# A nanobody at a basic site on a DUF3800 protein

How can a nanobody settle onto a surface crowded with lysine and arginine? Their side chains combine positive tips with long hydrocarbon stems, and at this site on a DUF3800 domain-containing protein they share space with aromatic rings and a few acids. All structures and outcomes here are computed predictions, not measurements.

Target: MEQPKLMDFHRFLDEAGDTTFYGKGKRNIIGSNGVSNVFILGMVKIKDPLDEVRDKINSLQNKITNDEFYHVPSVVKKIKKTGYYLHATDDIGEIRKEMFDLMKTINCSFEAVVGRKNIERYETKHKGKEEYFYADLLSHLLKNKLTKHQKLVLHISERGKSTKNHNLELAFLKAKQRFSRVKGNTEVKTNVVFNVNYPTKDPLLNLADYYCWSVQRVFEKGEMRFYNFLRDQISLVVDLYDTENYGDWMNYYDNKKNPLTSKNKISPPKH

Starting nanobody: EVQLVESGGGVVQPGGSLRLSCVASRIIFGVNDMAWYRQTPGNQRDWLATIIGPRRTDYADSVKGRFTVSRDNAKNTVYLQMNSLRPEDTALYYCRDADEDYWGQGTLVTVSS

Co-folded model of the target and the binder:
């Protein structure tokens, strides 16, 4: 008797911002020096052959490595330390533009969940624990991905504490529990595998980084040009805790009827 | 602390219609997946319908085409519109928050001639 064939599905995940709420003495430091106002988890579904997309990104990284036009001190330092890998925060404008142009040639879609930071919610809903905050976002990002008898490989950029096995297991547990309640205690059919890897080793993670960064620019800075350029590929952004826009589903943004605008910029909470 | 309160149950003749409401005590329910169940005496609760986020709905085969789930997030309310009711639809009807696993207390629907 043959078992049903498991199909491997691949998703590439990255984050933008951090899960930090408190500094020393449990002081609220949201939005202060180096601490983000939001945390973003994003996921790319690549519809082209994965190796073909890897080759495109690797070719650009090789071009940057070998063309002295790009070799400002920060680029040279990076080449020497790790080899050049694309990272939107660090890349100079000329490099970003080339990556954005390359991204337009890739058949893919991007979805993201945005978590506004709020101390009261953090203490009540997330029990004052960053891993519960992380798990809530990741579980919502995985929403409706558990319905098929298949293997789902989640390729996740290594980011220190946020990508520890405990956080990933907690998020998956929340997603399974929610799935079973949605389907009337139906058992989860999808086999989910986490593959934590480095952006220096898998160029498809560099793709996820650029999408996450582009969405972050809207929420942190009100900067629209990167989002607008990629908009046809950014199919869904959920501002998860934006309760003022829950009416008429205005906290769900898509690339057609309700896109992000500069009004989505978030101010730091008052202390 | 968090409560789900169902209402709109009652007695209706076969072929009739009812609309059930489920009001949540906290605004955060607007992003949660919400489901309707029903229970007859001595039996387990049966899943009927779910509304997932703003747009997706799923239905059990027994009610597909007759029941419609919807939500109004401005009012923190989920609805179950029940049409073409049959005597076998007589039950205690519950809403459930699938994300946080809260249940309401139920509202009774009786379908009899």
């Amino acid at each position: 008797m043959e078992q049903p064939k498991l199909m491997d599905f691949h998703r590439f995940l990255d984050e933008a911002g951090d899960t930090t709420f408190y500094g020393k003495g449990k002081r609220n430091i949201i939005g202060s020096n180096g601490v983000s106002n939001v945390f973003i988890l994003g996921m790319v579904k690549i519809k082209d052959p994965l190796d073909e997309v890897r080759d495109k990104i690797n070719s650009l990284q090789n071009k940057i490595t070998n063309d002295e036009f790009y070799h400002v001190p920060s680029v040279v330092k990076k080449i020497k330390k790790t080899g050049y890998y694309l990272h939107a925060t660090d890349d100079i404008g000329e490099i970003r533009k080339e990556m954005f142009d390359l991204m337009k040639t890739i058949n893919c879609s991007f979805e993201a969940v945005v978590g506004r930071k709020n101390i009261e919610r953090y203490e009540t809903k997330h029990k004052g624990k960053e891993e519960y905050f992380y798990a809530d976002l990741l579980s919502h990002l995985l929403k409706n991905k558990l319905t098929k008898h298949q293997k789902l490989v989640l390729h996740i950029s290594e980011r220190g504490k946020s990508t520890k096995n405990h956080n990933l297991e907690l998020a998956f547990l929340k997603a399974k529990q929610r799935f079973s309640r949605v389907k009337g205690n139906t058992e989860v059919k999808t086999n989910v595998v986490f593959n934590v890897n480095y952006p220096t080793k898998d160029p498809l993670l560099n793709l996820a980084d650029y999408y996450c960064w582009s969405v972050q620019r809207v929420f942190e800075k009100g900067e629209m040009r990167f989002y607008n350029f990629l908009r046809d590929q950014i199919s869904l952004v959920v501002d998860l805790y934006d309760t003022e826009n829950y009416g008429d589903w205005m906290n769900y943004y898509d690339n057609k009827k309700n896109p992000l605008t500069s009004k989505n910029k978030i101010s730091p909470p008052k202390h | 602390e968090v409560q789900l309160v169902e209402s709109g149950g009652g007695v209706v003749q076969p072929g009739g219609s009812l609309r059930l409401s489920c009001v949540a005590s906290r605004i955060i329910f607007g992003v949660n997946d919400m489901a309707w169940y029903r229970q007859t005496p001595g039996n387990q609760r049966d899943w009927l319908a779910t509304i997932i986020g703003p747009r997706r709905t799923d239905y059990a085969d027994s009610v597909k085409g007759r029941f419609t789930v919807s939500r109004d997030n401005a009012k923190n309310t989920v609805y179950l519109q029940m049409n073409s009711l049959r005597p076998e639809d007589t039950a205690l009807y519950y809403c459930r928050d699938a994300d946080e696993d809260y249940w309401g207390q139920g509202t009774l629907v009786t379908v009899s001639s």

Numbering runs sequentially along each chain. Residues numbered up to 113 are the nanobody's, and all higher numbers are the target's. Each mutant is made from, and compared with, the current lead, initially the starting nanobody.

## CDR1 and CDR3 at the helices and aromatic patch

Q: In CDR1, Val31 rests against the target's Leu240 and Tyr246, and its backbone hydrogen-bonds to Lys143. What does V31R do?

A: The mutant is predicted to bind worse and is dropped. No reliable binding arrangement emerges, so contacts cannot explain the loss.

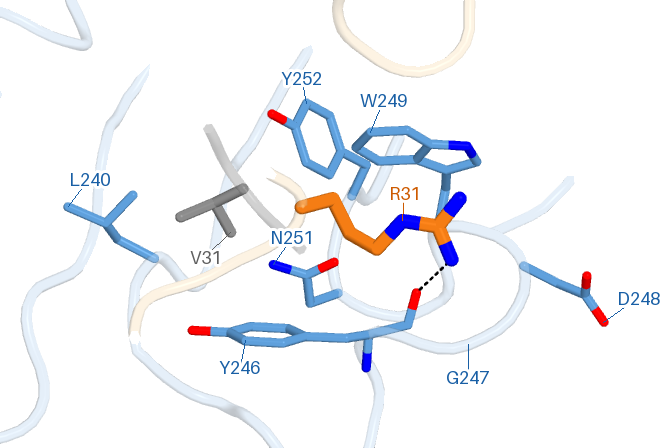
V31R near target residues including Leu240, Tyr246 and Trp249, with the old side chain gray, the new one orange and the target's residues blue. These views use one predicted model apiece and draw its polar contacts as dashes; the description keeps to bonds found in a majority of the models.

Q: Ala98 in CDR3 lies against Arg181 and hydrogen-bonds to it through the backbone. How does A98V fare?

A: It scores below the current lead, which stays. Its placement on the target is uncertain; perhaps branched valine crowds a close approach.

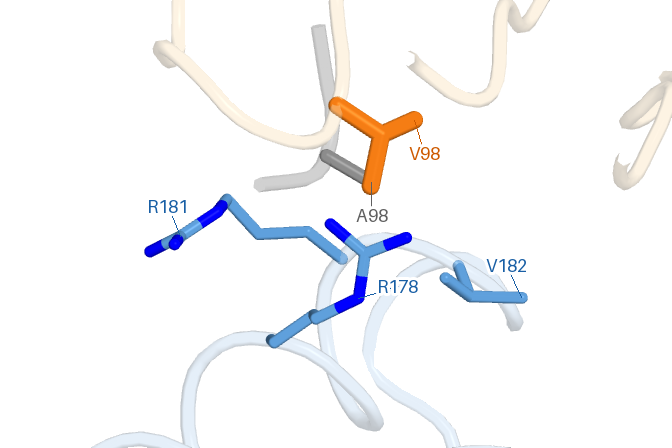
A98V with target Arg178, Arg181 and Val182.

Q: Asp101, also in CDR3, presses against Arg181 and forms a salt bridge with it. What follows from D101A?

A: The mutation is predicted to be helpful and is kept. Alanine only grazes Arg181, but Asn32 gains a hydrogen bond to Arg178, Ala35 meets Val182, and Asp99 pairs with Lys125 while losing its bond to His140. Giving up the salt bridge may let the loops settle more favorably.

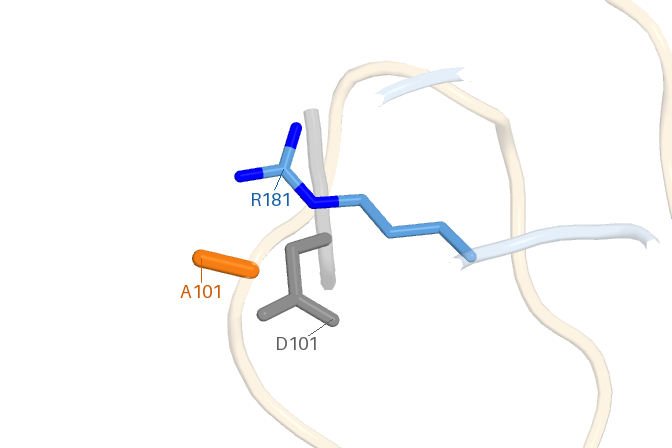
D101A beside target Arg181.

Q: With Ala101 present, Ala98 leans on Arg178 and keeps its backbone bond to Arg181. What does A98V do here?

A: It is predicted to be severely damaging and is discarded. Again no dependable pose appears, and failure in both backgrounds suggests that space is tight.

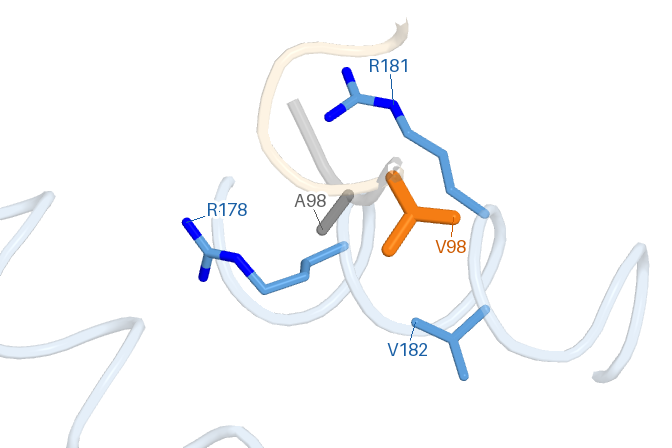
A98V in the Ala101 background, with target Arg178, Arg181 and Val182.

Q: Ile27 in CDR1 touches Tyr246, while Asp99 in CDR3 forms salt bridges with Lys125 and Arg178 but lies near acidic Asp136. What about I27N with D99N?

A: This mutant is predicted to bind worse, so neither mutation is kept. Asn27 still touches Tyr246, and Asn99 hydrogen-bonds to Arg178 and, through its backbone, Arg181. The salt bridges vanish, as does Asn32's bond to Arg178. Lost charge pairing is a plausible cause, but neither mutation is tested alone.

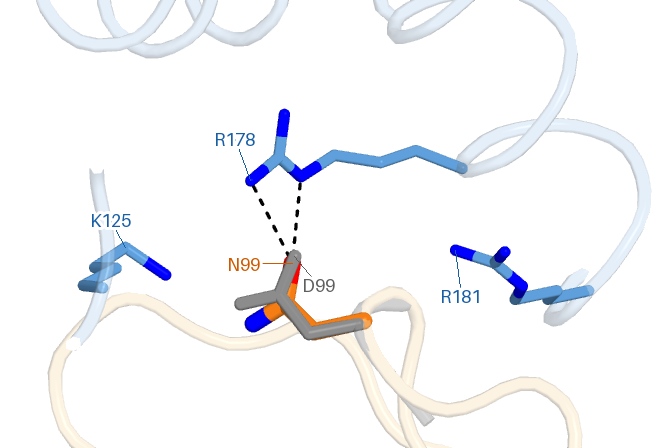
D99N with target Lys125, Arg178 and Arg181.

## CDR2 and CDR1 from Val182 to Tyr246

Q: Thr50 in CDR2 hydrogen-bonds to the backbone of Val182 and sits against Val182 and Lys183. How does T50N compare?

A: It scores above the current lead and replaces it. Asparagine keeps the Val182 contacts but leaves Lys183. New salt bridges join Asp33 to Arg178 and Arg55 to Asp254, while Val31 loses its bond to Lys143. The benefit may come from this wider adjustment.

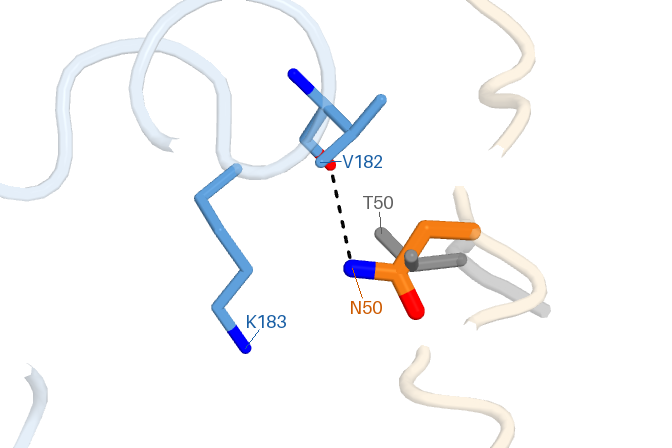
T50N beside target Val182 and Lys183.

Q: Asp33 in CDR1 lies against Lys143 and Val182, with salt bridges to Lys143 and Arg178. What is the effect of D33L?

A: It is predicted to be very harmful and is rejected. Leucine preserves the packing but cannot pair with either charge, and the Ala35 and Trp47 contacts with Val182 disappear. Gains at Val31 and Ile52 apparently cannot compensate.

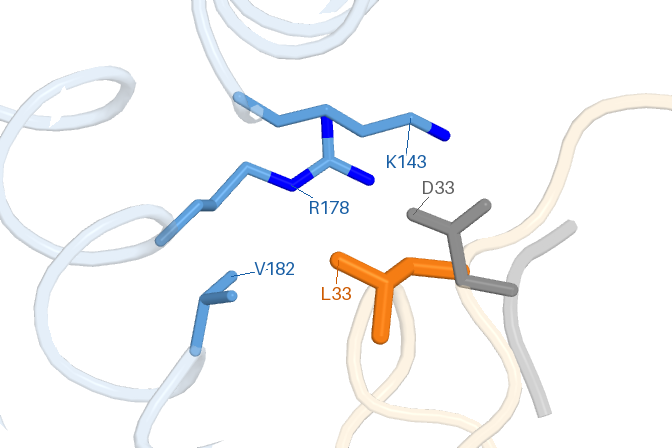
D33L among target Lys143, Arg178 and Val182.

Q: Phe29 in CDR1 only brushes Tyr246. What happens with F29S?

A: It is predicted to be tolerated, with no clear gain, and is not kept. Serine finds no lasting contact, and Asn50's packing on Val182 and the Arg55 salt bridge lapse. The ring seems to contribute little in this design.

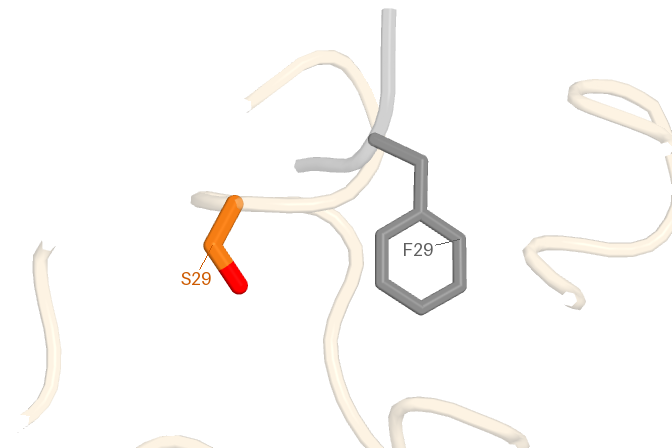
F29S, with the old binder overlaid on the new pose and no target residue near enough to draw.

Q: Val31 now touches Leu240 and Tyr246 without bonding to Lys143. How does V31R fare in this background?

A: It scores about level with the current lead, which stays. Arginine just skims Tyr246, while Asp99 gains contact with Arg178. The contrast with the earlier V31R mutant suggests that the effect depends on the surrounding design, though the contacts do not show how.

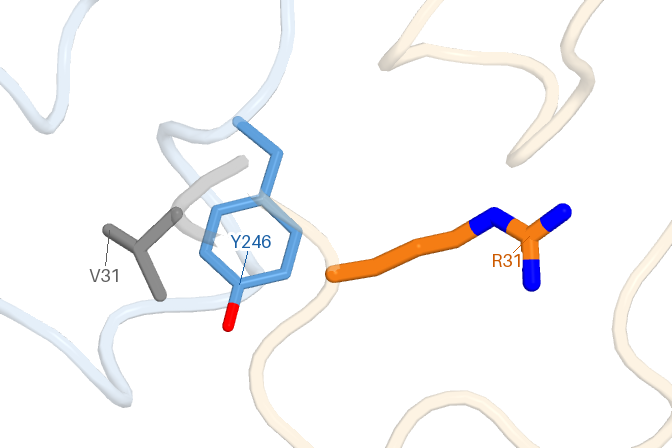
V31R near target Tyr246, with the old binder overlaid on the new pose.

Q: Asp33 still pairs with Lys143 and Arg178 and touches Val182. What does the smaller hydrophobic substitution D33V do?

A: The mutant is predicted to bind far worse and is dropped. Valine retains only the Val182 contact. Since leucine also fails, the missing negative charge is a likelier cause than size.

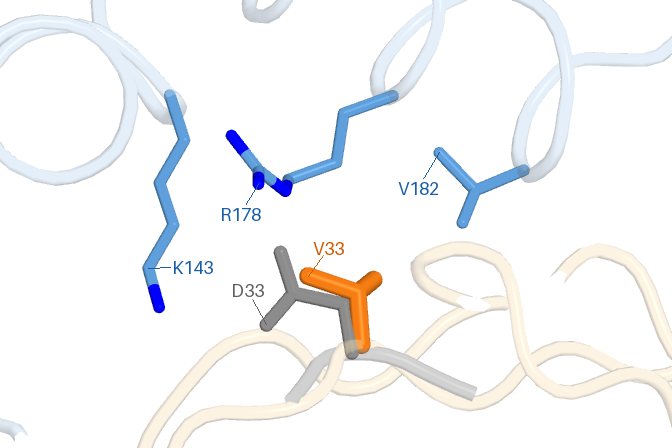
D33V among target Lys143, Arg178 and Val182.

## The CDR loops around Arg178, Arg181 and Lys125

Q: Asn32 in CDR1 makes only glancing contact with His140 and Arg178, as does Glu100 in CDR3 with Arg181. What comes of N32D with E100Q?

A: The pair is predicted to be advantageous, and both are carried forward. Asp32 forms a salt bridge with Arg178, while the backbones of Gln100 and Phe29 hydrogen-bond to Arg181 and Lys125, respectively. Moving a negative charge to where it has a partner may help, but the mutations' separate contributions are unknown.

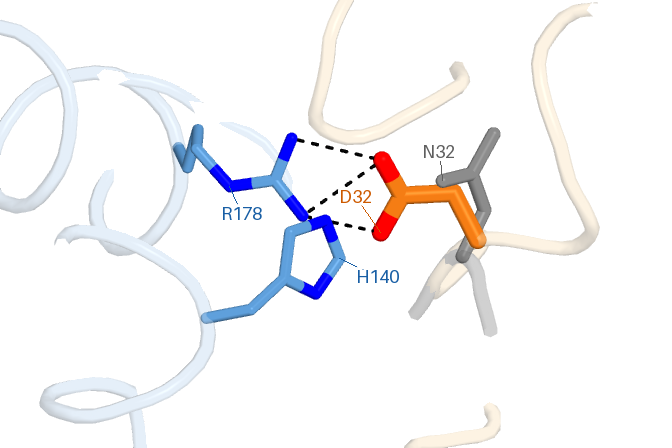
N32D beside target His140 and Arg178.

Q: Arg55 in CDR2 has no persistent target contact in the current lead. What does the charge reversal R55D do?

A: It scores below the current lead and is set aside. Aspartate finds no partner either. Arg56 gains a hydrogen bond to Asn144, but Ile27 and Val31 leave Tyr246, and Phe29 loses its bond to Lys125. Local contacts do not explain these distant losses.

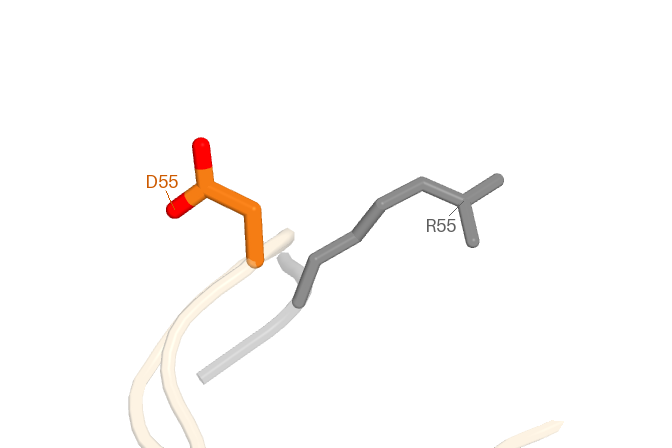
R55D, with no target residue near enough to draw.

Q: Arg96 in CDR3 lies against Arg181, bringing like charges together. How does R96Y fare?

A: It is predicted to be highly damaging and is discarded. Tyrosine still touches Arg181, without the like charge, and Asp32 gains a salt bridge with Lys125. However, Ile27 leaves Tyr246, and Ile28 leaves Glu120 and Arg121. The ring may shift the nanobody enough to dislodge this stretch of CDR1.

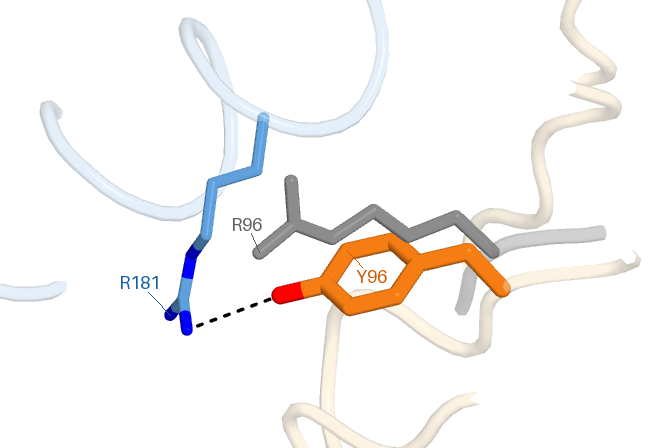
R96Y beside target Arg181.

Q: Gly30 in CDR1 is in slight contact with Leu240 and Tyr246. What does G30E change?

A: It is predicted to be harmless but no improvement, and is not adopted. Glutamate forms a salt bridge with Lys125, and Phe29 reaches Thr243 and Tyr246. Meanwhile, the Arg26–Glu120, Ile27–Tyr246 and Ile28–Arg121 interactions are lost, so gains and losses seem to cancel.

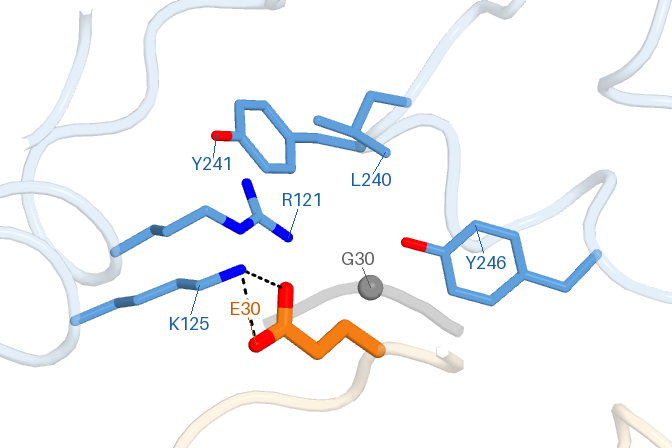
G30E with target Arg121, Lys125, Leu240, Tyr241 and Tyr246.

## What the target asks of a binder

The best design carries N32D, T50N, E100Q and D101A. It scores far above the starting nanobody, and its interface is modelled with confidence.

Final nanobody: EVQLVESGGGVVQPGGSLRLSCVASRIIFGVDDMAWYRQTPGNQRDWLANIIGPRRTDYADSVKGRFTVSRDNAKNTVYLQMNSLRPEDTALYYCRDADQAYWGQGTLVTVSS

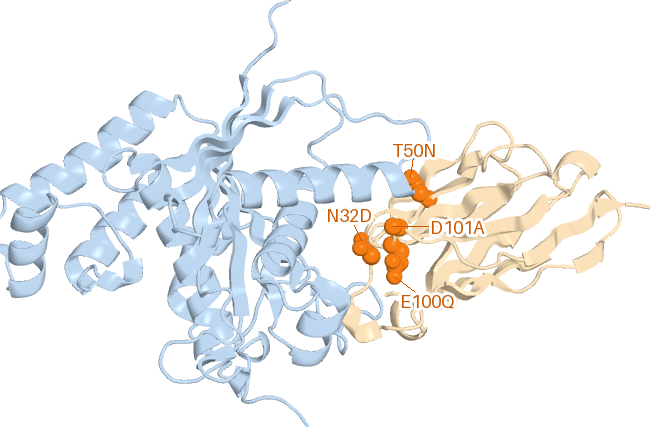
The final complex, with the target pale blue, the binder pale orange and side chains that differ from the start as orange spheres.

The predictions favor well-placed acids. The clearest case is Asp33, facing the target's Lys143. Asp32 at Arg178 and Asp99 at Lys125 and Lys174 fit the pattern, although those positions were changed only in paired mutations.

Around Arg181 and Val182, the predictions favor alanine at 98 and 101, asparagine at 50, and Arg96 over tyrosine. Tyr37, Trp47 and Asn50 hydrogen-bond to the target's backbone here. On the flanks, Arg26 and Ile28 meet Glu120 and Arg121, while Ile27, Val31, Pro54, Arg71 and Asn73 cover the aromatic patch of Tyr246, Trp249 and Tyr252.

The predictions argue against leucine or valine at 33, valine at 98 and aspartate at 55. They also caution against adding acids indiscriminately: even at this basic site, a salt bridge is expected to help only when the rest of the interface stays well seated.